# A minibinder for a Sphingomonas ricin B lectin domain-containing protein

The surface covered by this binder consisted of a strand and turn near the target's C-terminus, flanked by loops from nearer its N-terminus. It offered exposed backbone, a patch of hydrophobic side chains and some positive charge. The target was a ricin B lectin domain-containing protein from Sphingomonas, possibly just one domain of it, and the binder had 72 residues. All the structures and binding outcomes here were computed, and none was measured.

Target sequence: MLAASANAATITLKAGDYGAAGLACDEQPNASTMSFDGRSFSYAHASNCTDMITKKQAGVMTVVETCRAAGDGSPTHPDTQTFNLRQNGSDRFTLIKARSAMTFRRCGPLGYFNKH

Starting binder sequence: DENKGTILIFVPLEEEDLKNLSEKERKEKAKELAKKNFSEQLEDFEVKDVDPNEDPELKGVYNVLFRKKKKQ

The predicted pose of the binder on its target:
């Protein structure tokens, strides 16, 4: 069940740089950005991540993510966290953390936010 | 119009909180949960409004609206 579910459910977001839906793309603080390369997310503070979908129910995916580097690529101890994700199309998603949720939208191709 | 440049966080409160807390206390708890769960994203933001969600299917959910802090 667990392994089969991971292969049957995938994140189908368009690859790119994502930011908070209510902010203009040039007004995103680093902490409100997430990059998706077509397979896994990365962050201003964390990279070399592997995302495994362990469950999908009612349109919500449970993602177990392990990141093994800092945002600059320097290796770190593996850090694993779990979050819930709902896609709102190919260029928007809602990140659900415990008892709260926030919506993100695509701002541009991978590297869009590197102008910081 | 008033929501430009904002981050909106949805916070469902638990049934026990809805039973036992006043509206003022519910709003304060929703604010604190949003700050806790999205503290990194909200570093330069302050709460503008906290209101119950008006969608009947989302009873008990609070909308916590954040706006960028004003400088000086």
């Amino acid at each position: 069940m667990l392994a089969a579910s991971a292969n049957a459910a995938t994140i189908t977001l368009k690859a790119g740089d994502y930011g908070a839906a209510g902010l203009a793309c040039d007004e995103q603080p680093n902490a409100s950005t997430m990059s998706f390369d077509g397979r896994s997310f990365s962050y201003a503070h964390a990279s070399n991540c592997t995302d495994m979908i362990t469950k999908k129910q009612a349109g919500v995916m449970t993602v177990v993510e392990t990141c093994r580097a800092a945002g600059d690529g320097s290796p770190t101890h593996p850090d694993t966290q779990t979050f819930n994700l709902r896609q709102n199309g190919s260029d928007r998603f809602t990140l659900i953390k415990a008892r709260s949720a926030m919506t993100f939208r695509r701002c541009g191709p991978l590297g869009y936010f590197n102008k910081h | 119009d008033e929501n430009k440049g904002t981050i909106l966080i949805f916070v469902p409160l638990e049934e026990e909180d809805l039973k036992n807390l006043s509206e003022k206390e519910r709003k304060e708890k929703a604010k604190e949960l949003a700050k806790k769960n999205f503290s990194e994203q909200l570093e330069d933001f302050e709460v503008k409004d906290v209101d119950p969600n008006e969608d009947p299917e989302l009873k008990g959910v609070y909308n916590v609206l954040f706006r960028k802090k004003k400088k000086q």

At the start, the binder's first strand ran alongside the target, making backbone hydrogen bonds to target Ala101 and, through the preceding loop, to Gly22. Its second helix lay over target Lys97, Ser100 and Met102, while acidic side chains met target Arg99. Each mutant was built from the running best and compared with it.

## Mutant 1: leucine in place of Asn37

Swapping in leucine for Asn37 was predicted to weaken binding. The asparagine, in the binder's second helix, had hydrogen-bonded to target Ser100. Leucine is similar in size but has no polar group, so losing that bond was a plausible cause, although the mutant could not be placed reliably on the target. The edit was dropped.

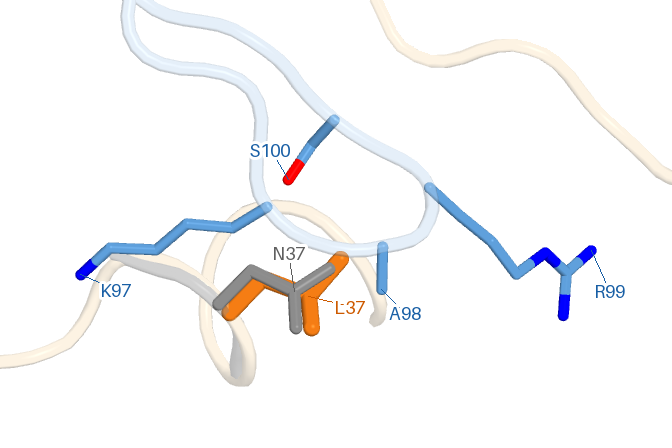
Leucine in place of Asn37, laid onto the earlier pose beside target Lys97 to Ser100, with the old side chain gray, the new one orange and target residues blue. These views use one predicted model apiece and draw its polar contacts as dashes; the text goes by what most predictions agree on, which may be fewer bonds.

## Mutant 2: glutamate in place of Asp17

Glutamate in place of Asp17 greatly improved predicted binding. Both acids, from the binder's first helix, formed a salt bridge with target Arg99, and binder Pro12 actually lost its packing against that arginine. The extra methylene may have allowed a more comfortable bridge in this background, but the contacts did not explain so large a gain. This became the running best.

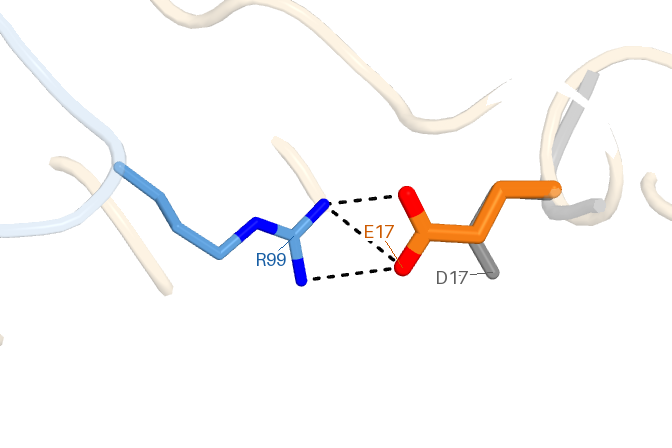
Glutamate in place of Asp17 beside target Arg99, with the old binder laid onto the new pose.

## Mutant 3: methionine in place of Phe45

Taken on its own, methionine in place of Phe45 appeared to disfavor binding strongly in the model. From the binder's second strand, the ring had rested against target Leu23. Methionine met target Pro29 instead, and binder Leu33 lost its packing with target Arg99. A flexible chain may have filled this spot less well, and the edit was discarded.

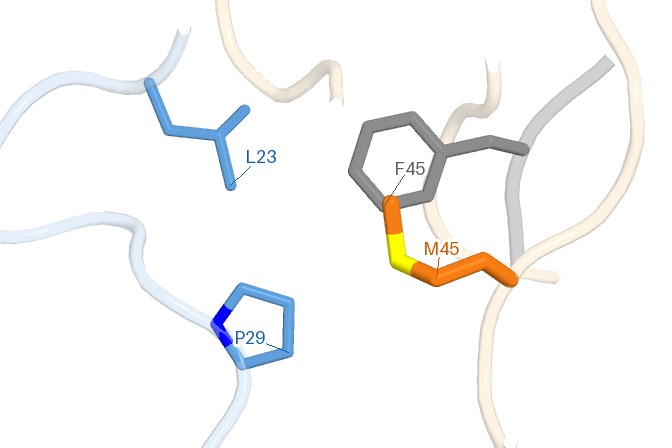
Methionine in place of Phe45, with target Leu23 and Pro29.

## Mutant 4: methionine in place of Leu8

What methionine in place of Leu8 did, basically, was leave predicted binding as it was. Although it sat in the binder's first strand, either residue only grazed target Ala101 and Met102. Neighboring side chains in a strand point to opposite faces, and this one presumably faced away from the interface. Leu8 stayed.

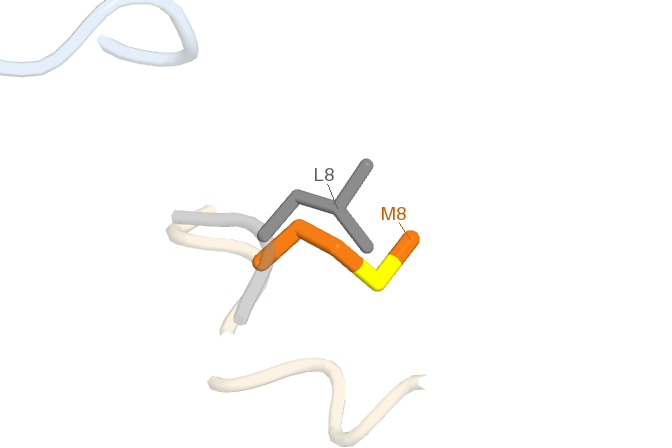
Methionine in place of Leu8, with no target residue close enough to be drawn.

## Mutant 5: leucine in place of Phe38

Swapping in leucine for Phe38 left a much weaker predicted binder. The ring had projected from the second helix against target Lys97, Ser100, Ala101 and Met102. No dependable pose emerged for the mutant, but a smaller, branched side chain probably could not cover the same surface. Phe38 was retained.

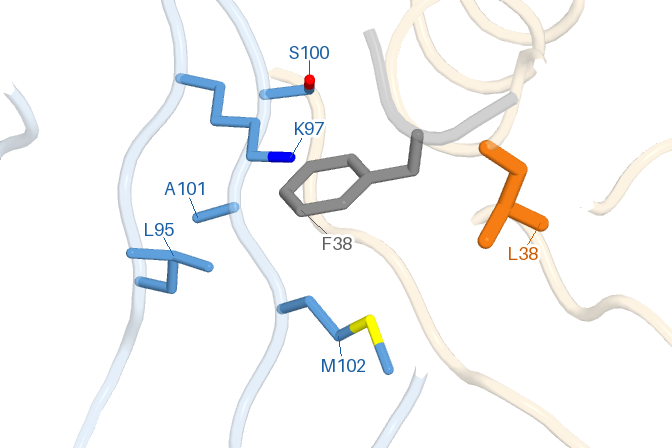
Leucine in place of Phe38, laid onto the earlier pose among target Leu95, Lys97, Ser100, Ala101 and Met102.

## Mutant 6: alanine in place of Gln41

Alanine in place of Gln41 severely impaired predicted binding. The glutamine, a helical turn beyond binder Phe38, had lain against target Ser32 and Met102. Alanine touched target Ala31 and Ser32 but no longer reached the methionine, suggesting that this position needed enough length to span the gap. The edit was not kept.

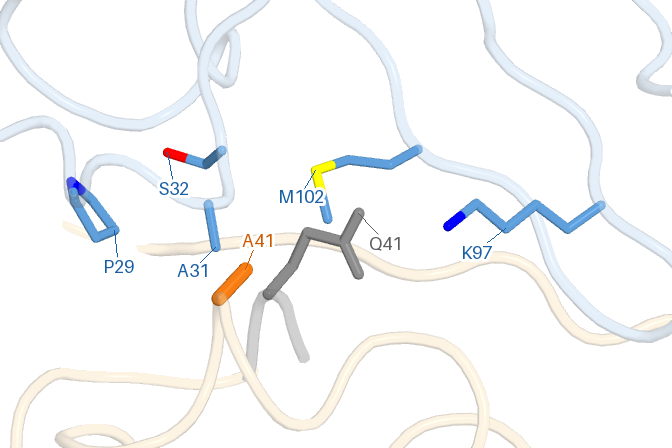
Alanine in place of Gln41, with target Pro29, Ala31, Ser32, Lys97 and Met102.

## Mutant 7: glutamate in place of Phe10, lysine in place of Asn20

Taken together, glutamate in place of Phe10 and lysine in place of Asn20 appeared to favor binding in the model. Position 10, in the first strand, kept its backbone hydrogen bond to target Ala101 but gave up the ring's packing there. Neither residue at position 20, in the first helix, had a lasting target contact. The contacts did not explain the gain or assign it to either edit, and both entered the running best.

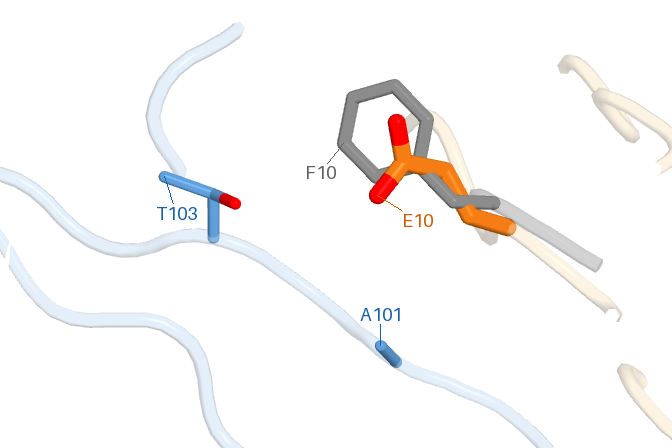
Glutamate in place of Phe10, with target Ala101 and Thr103.

## Mutant 8: tyrosine in place of Phe38, leucine in place of Phe45

What tyrosine in place of Phe38 and leucine in place of Phe45 did, basically, was leave predicted binding unchanged. Tyrosine preserved the ring's packing, which by now included target Leu95, and added hydrogen bonding to the target backbone at Leu95, Lys97, Ser100 and Ala101. Leucine kept contact with target Pro29 but lost Leu23.

Elsewhere, binder Gln41 gained a hydrogen bond to target Lys97, and the salt bridge with target Arg99 passed from binder Glu17 to Glu14. A gain at one site may have offset a loss at the other, or both edits may have been neutral. Neither was carried forward.

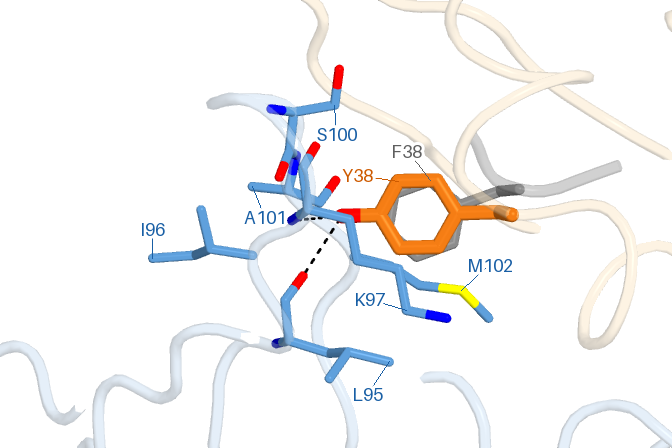
Tyrosine in place of Phe38, with target Leu95 to Lys97 and Ser100 to Met102.

## Mutant 9: glutamate in place of Val11

Swapping in glutamate for Val11 was predicted to weaken binding greatly. The valine, in the first strand, had only brushed target Arg99 and Ser100, and the mutant's placement was too uncertain to interpret. Valine suits strands and may have supported the binder's fold, a role that a charged residue would fill poorly. Val11 stayed.

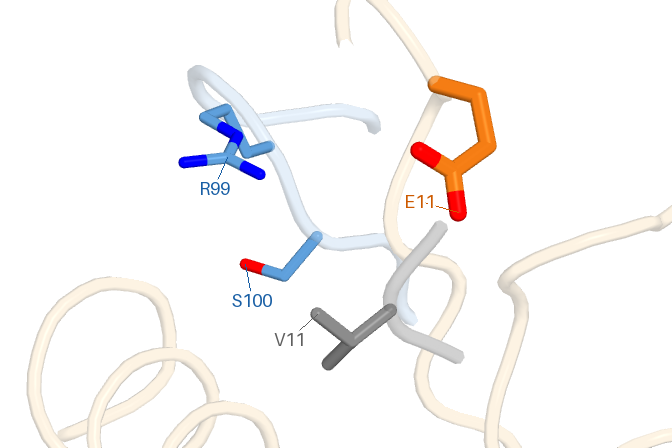
Glutamate in place of Val11, laid onto the earlier pose near target Arg99 and Ser100.

## Mutant 10: histidine in place of Phe38

Histidine in place of Phe38 sharply impaired predicted binding. As with leucine here, the model found no trustworthy pose. Histidine is aromatic, but smaller and more polar, so the site bounded by target Leu95 and Met102 seemed to need the larger ring shared by phenylalanine and tyrosine. The edit was dropped.

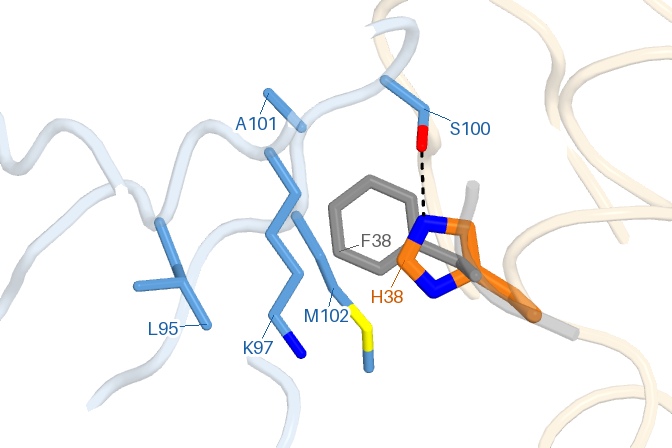
Histidine in place of Phe38, with target Leu95, Lys97, Ser100, Ala101 and Met102.

## Mutant 11: lysine in place of Glu40, tryptophan in place of Phe45

Taken as a pair, lysine in place of Glu40 and tryptophan in place of Phe45 appeared to disfavor binding heavily in the model. Glu40, in the second helix, had skimmed target Ala31 and His45, and lysine skimmed only Ala31. Tryptophan retained target Leu23 but lost Pro29. Binder Val11 gained packing with target Ser100, while binder Asn37, Phe38 and Gln41 lost theirs with target Lys97, Leu95 and Met102, respectively. Either the bulkier ring or the reversed charge could have unseated the helix, and both edits were discarded.

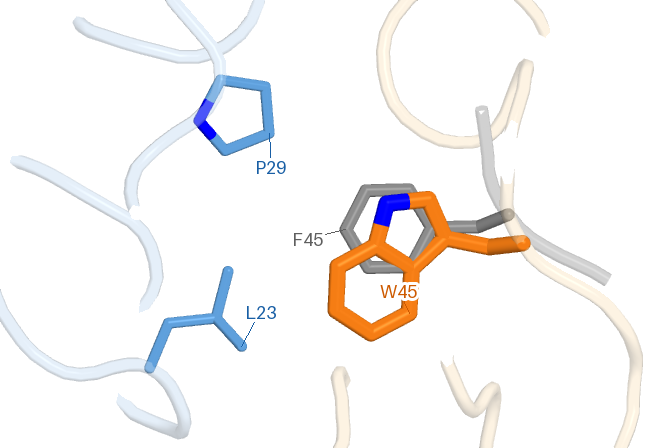
Tryptophan in place of Phe45, with target Leu23 and Pro29.

## Mutant 12: alanine in place of Ile9

What alanine in place of Ile9 did, basically, was reduce predicted binding drastically. The isoleucine had reached from the first strand to target Met102, whereas alanine merely grazed target Ala101. Binder Leu42 picked up contact with the methionine, but apparently could not make up for the missing hydrophobic bulk. Ile9 was retained.

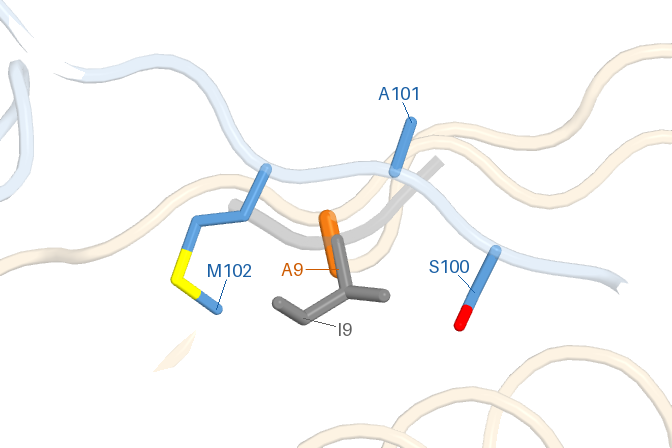
Alanine in place of Ile9, with target Ser100, Ala101 and Met102.

## Mutant 13: glutamate in place of Pro12

Swapping in glutamate for Pro12 gave a stronger predicted binder. The proline, at the end of the first strand, had been in only marginal contact with target Arg99, while the new residue made a backbone-to-backbone hydrogen bond with it. Proline lacks an amide hydrogen, so replacing it probably let the strand pairing extend. Binder Glu14 also gained a salt bridge with target Arg99, and binder Asn37 settled against target Ser100. This became the running best.

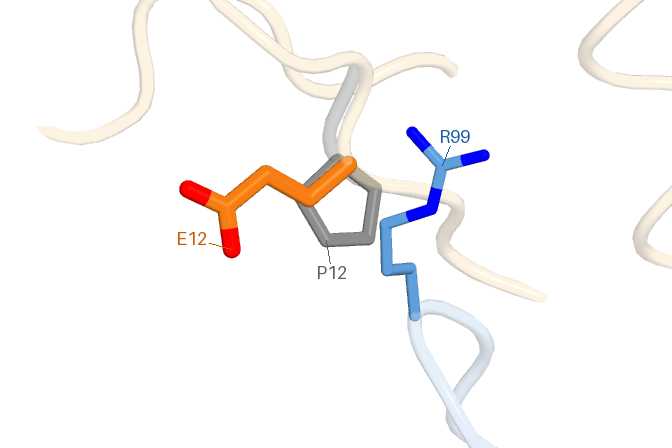
Glutamate in place of Pro12, with target Arg99.

## Mutant 14: alanine in place of Glu12, serine in place of Asn53

Alanine in place of Glu12, with serine in place of Asn53, made little difference to predicted binding. Alanine kept the backbone hydrogen bond to target Arg99, and loop position 53 had no lasting target contact either way. This supported the idea that the backbone at position 12 mattered more than its charge. Neither edit was adopted.

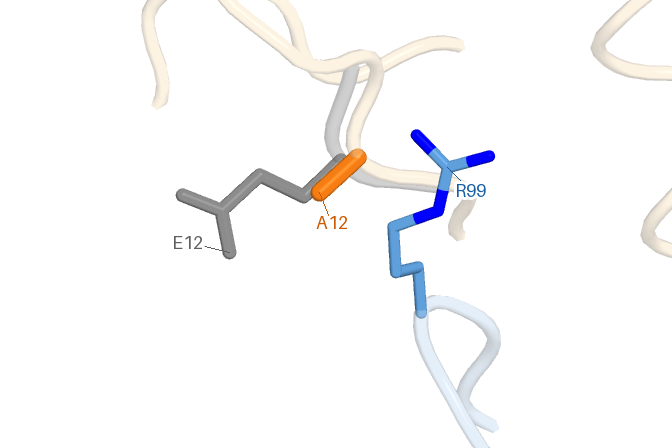
Alanine in place of Glu12, with target Arg99.

## Mutant 15: aspartate in place of Glu10

Taken on its own, aspartate in place of Glu10 appeared to disfavor binding in the model. The charge and the backbone hydrogen bond to target Ala101 were both preserved, so the contacts offered no explanation. Aspartate is generally a poorer strand former, which may have mattered here. Glu10 stayed.

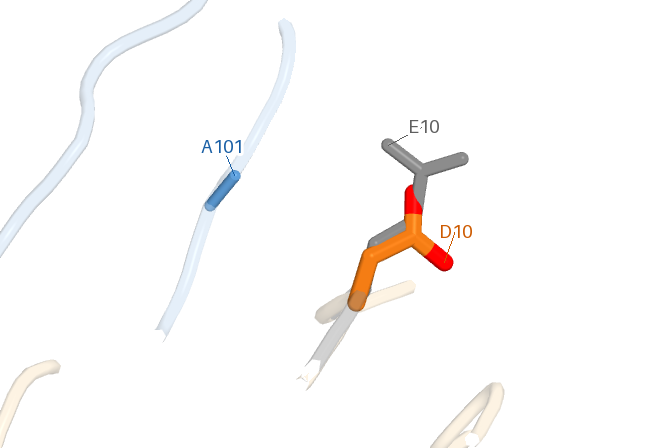
Aspartate in place of Glu10, with target Ala101.

## Mutant 16: aspartate in place of Glu17, isoleucine in place of Leu33

What aspartate in place of Glu17 and isoleucine in place of Leu33 did, basically, was leave predicted binding where it stood. Position 33, in the second helix, had lightly touched target Arg99 and Ser100, and now touched only the serine. Binder positions 17 and 14 both lost their salt bridges with Arg99, but binder Glu12 formed one, and binder Lys29 no longer lay near the arginine's like charge. These changes may explain why undoing an earlier large gain cost so little. The running best was unchanged.

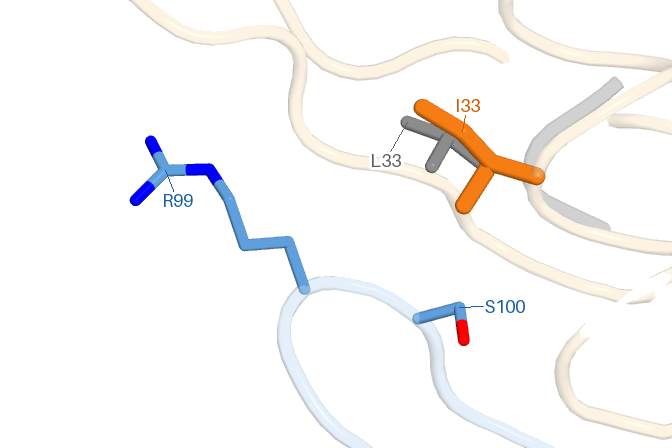
Isoleucine in place of Leu33, with target Arg99 and Ser100.

## Mutant 17: phenylalanine in place of Leu13 and of Gln41

Swapping in phenylalanine for both Leu13 and Gln41 left an about equally good predicted binder. Loop position 13 stayed at the fringe of target Arg99. Phe41 kept the glutamine's contact with target Met102 and also reached target Ser32, Met34, Tyr43, Leu95 and Phe104. Binder Glu40 gained a salt bridge with target Lys97, while binder Glu14 and Asn37 lost packing with target Arg99 and Ser100, respectively. There was evidently room for a ring, but the broader contact brought no net benefit in this pair, and neither edit was kept.

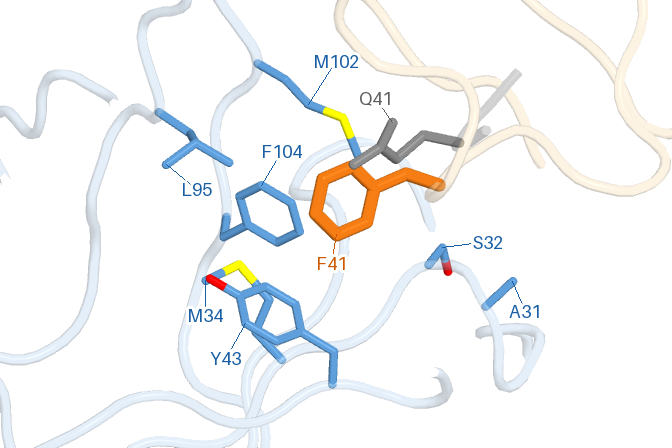
Phenylalanine in place of Gln41, with target Ala31, Ser32, Met34, Tyr43, Leu95, Met102 and Phe104.

## Mutant 18: isoleucine in place of Glu10, methionine in place of Glu12

Isoleucine in place of Glu10, with methionine in place of Glu12, impaired predicted binding. The backbone hydrogen bonds to target Ala101 and Arg99 survived, and methionine added packing against the arginine. Binder Asn37 traded its packing with target Ser100 for a hydrogen bond to the backbone of target Lys97. Removing two acids near a basic surface may have hurt, but the edits could not be separated, and both were dropped.

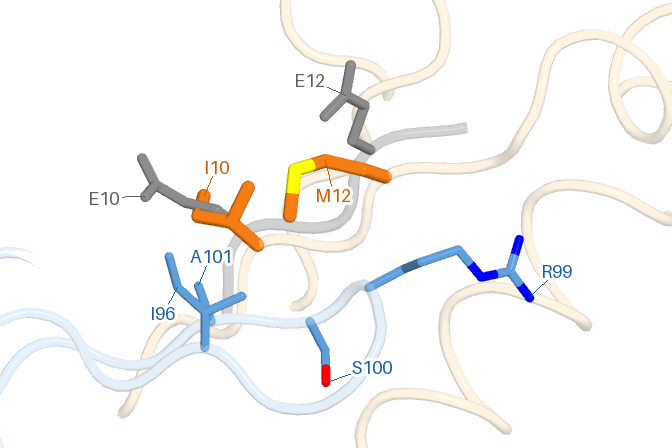
Isoleucine in place of Glu10 and methionine in place of Glu12, with target Ile96, Arg99, Ser100 and Ala101.

## What this target wanted from a binder

The best design was mutant 13, carrying Glu10, Glu12, Glu17 and Lys20. It was predicted to bind far better than the start, with a confidently modelled interface.

Final binder sequence: DENKGTILIEVELEEEELKKLSEKERKEKAKELAKKNFSEQLEDFEVKDVDPNEDPELKGVYNVLFRKKKKQ

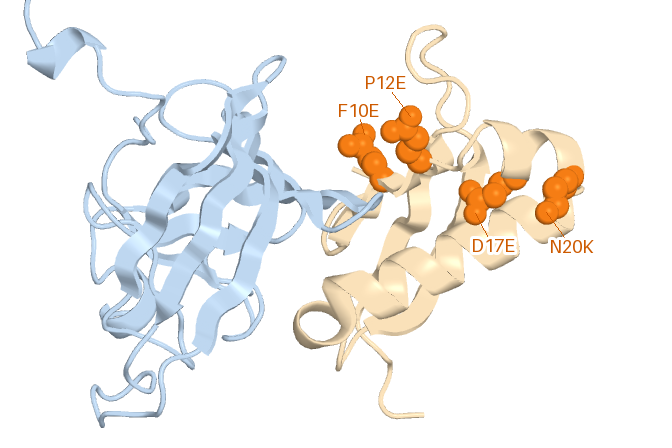
The final complex, with the target pale blue, the binder pale orange and side chains that differ from the start as orange spheres.

The predictions favored hydrophobic cover for target Met102, supplied by binder Ile9, Phe38 and the untested Ile7. Position 38 seemed to need a phenylalanine-sized ring, and position 41 a side chain long enough to reach the methionine. Binder Phe45, against target Leu23 and Pro29, was never bettered, and Asn37 suited target Ser100.

They also favored backbone pairing from binder Gly5, Glu10 and Glu12 to target Gly22, Ala101 and Arg99, with glutamate preferred to aspartate at position 10 and proline best avoided at 12. Target Arg99 called for nearby acids, here binder Glu14 and Glu17, though which one made the bridge could vary.

The predictions argued against alanine at binder positions 9 and 41, leucine or histidine at 38, methionine at 45, leucine at 37 and glutamate at 11.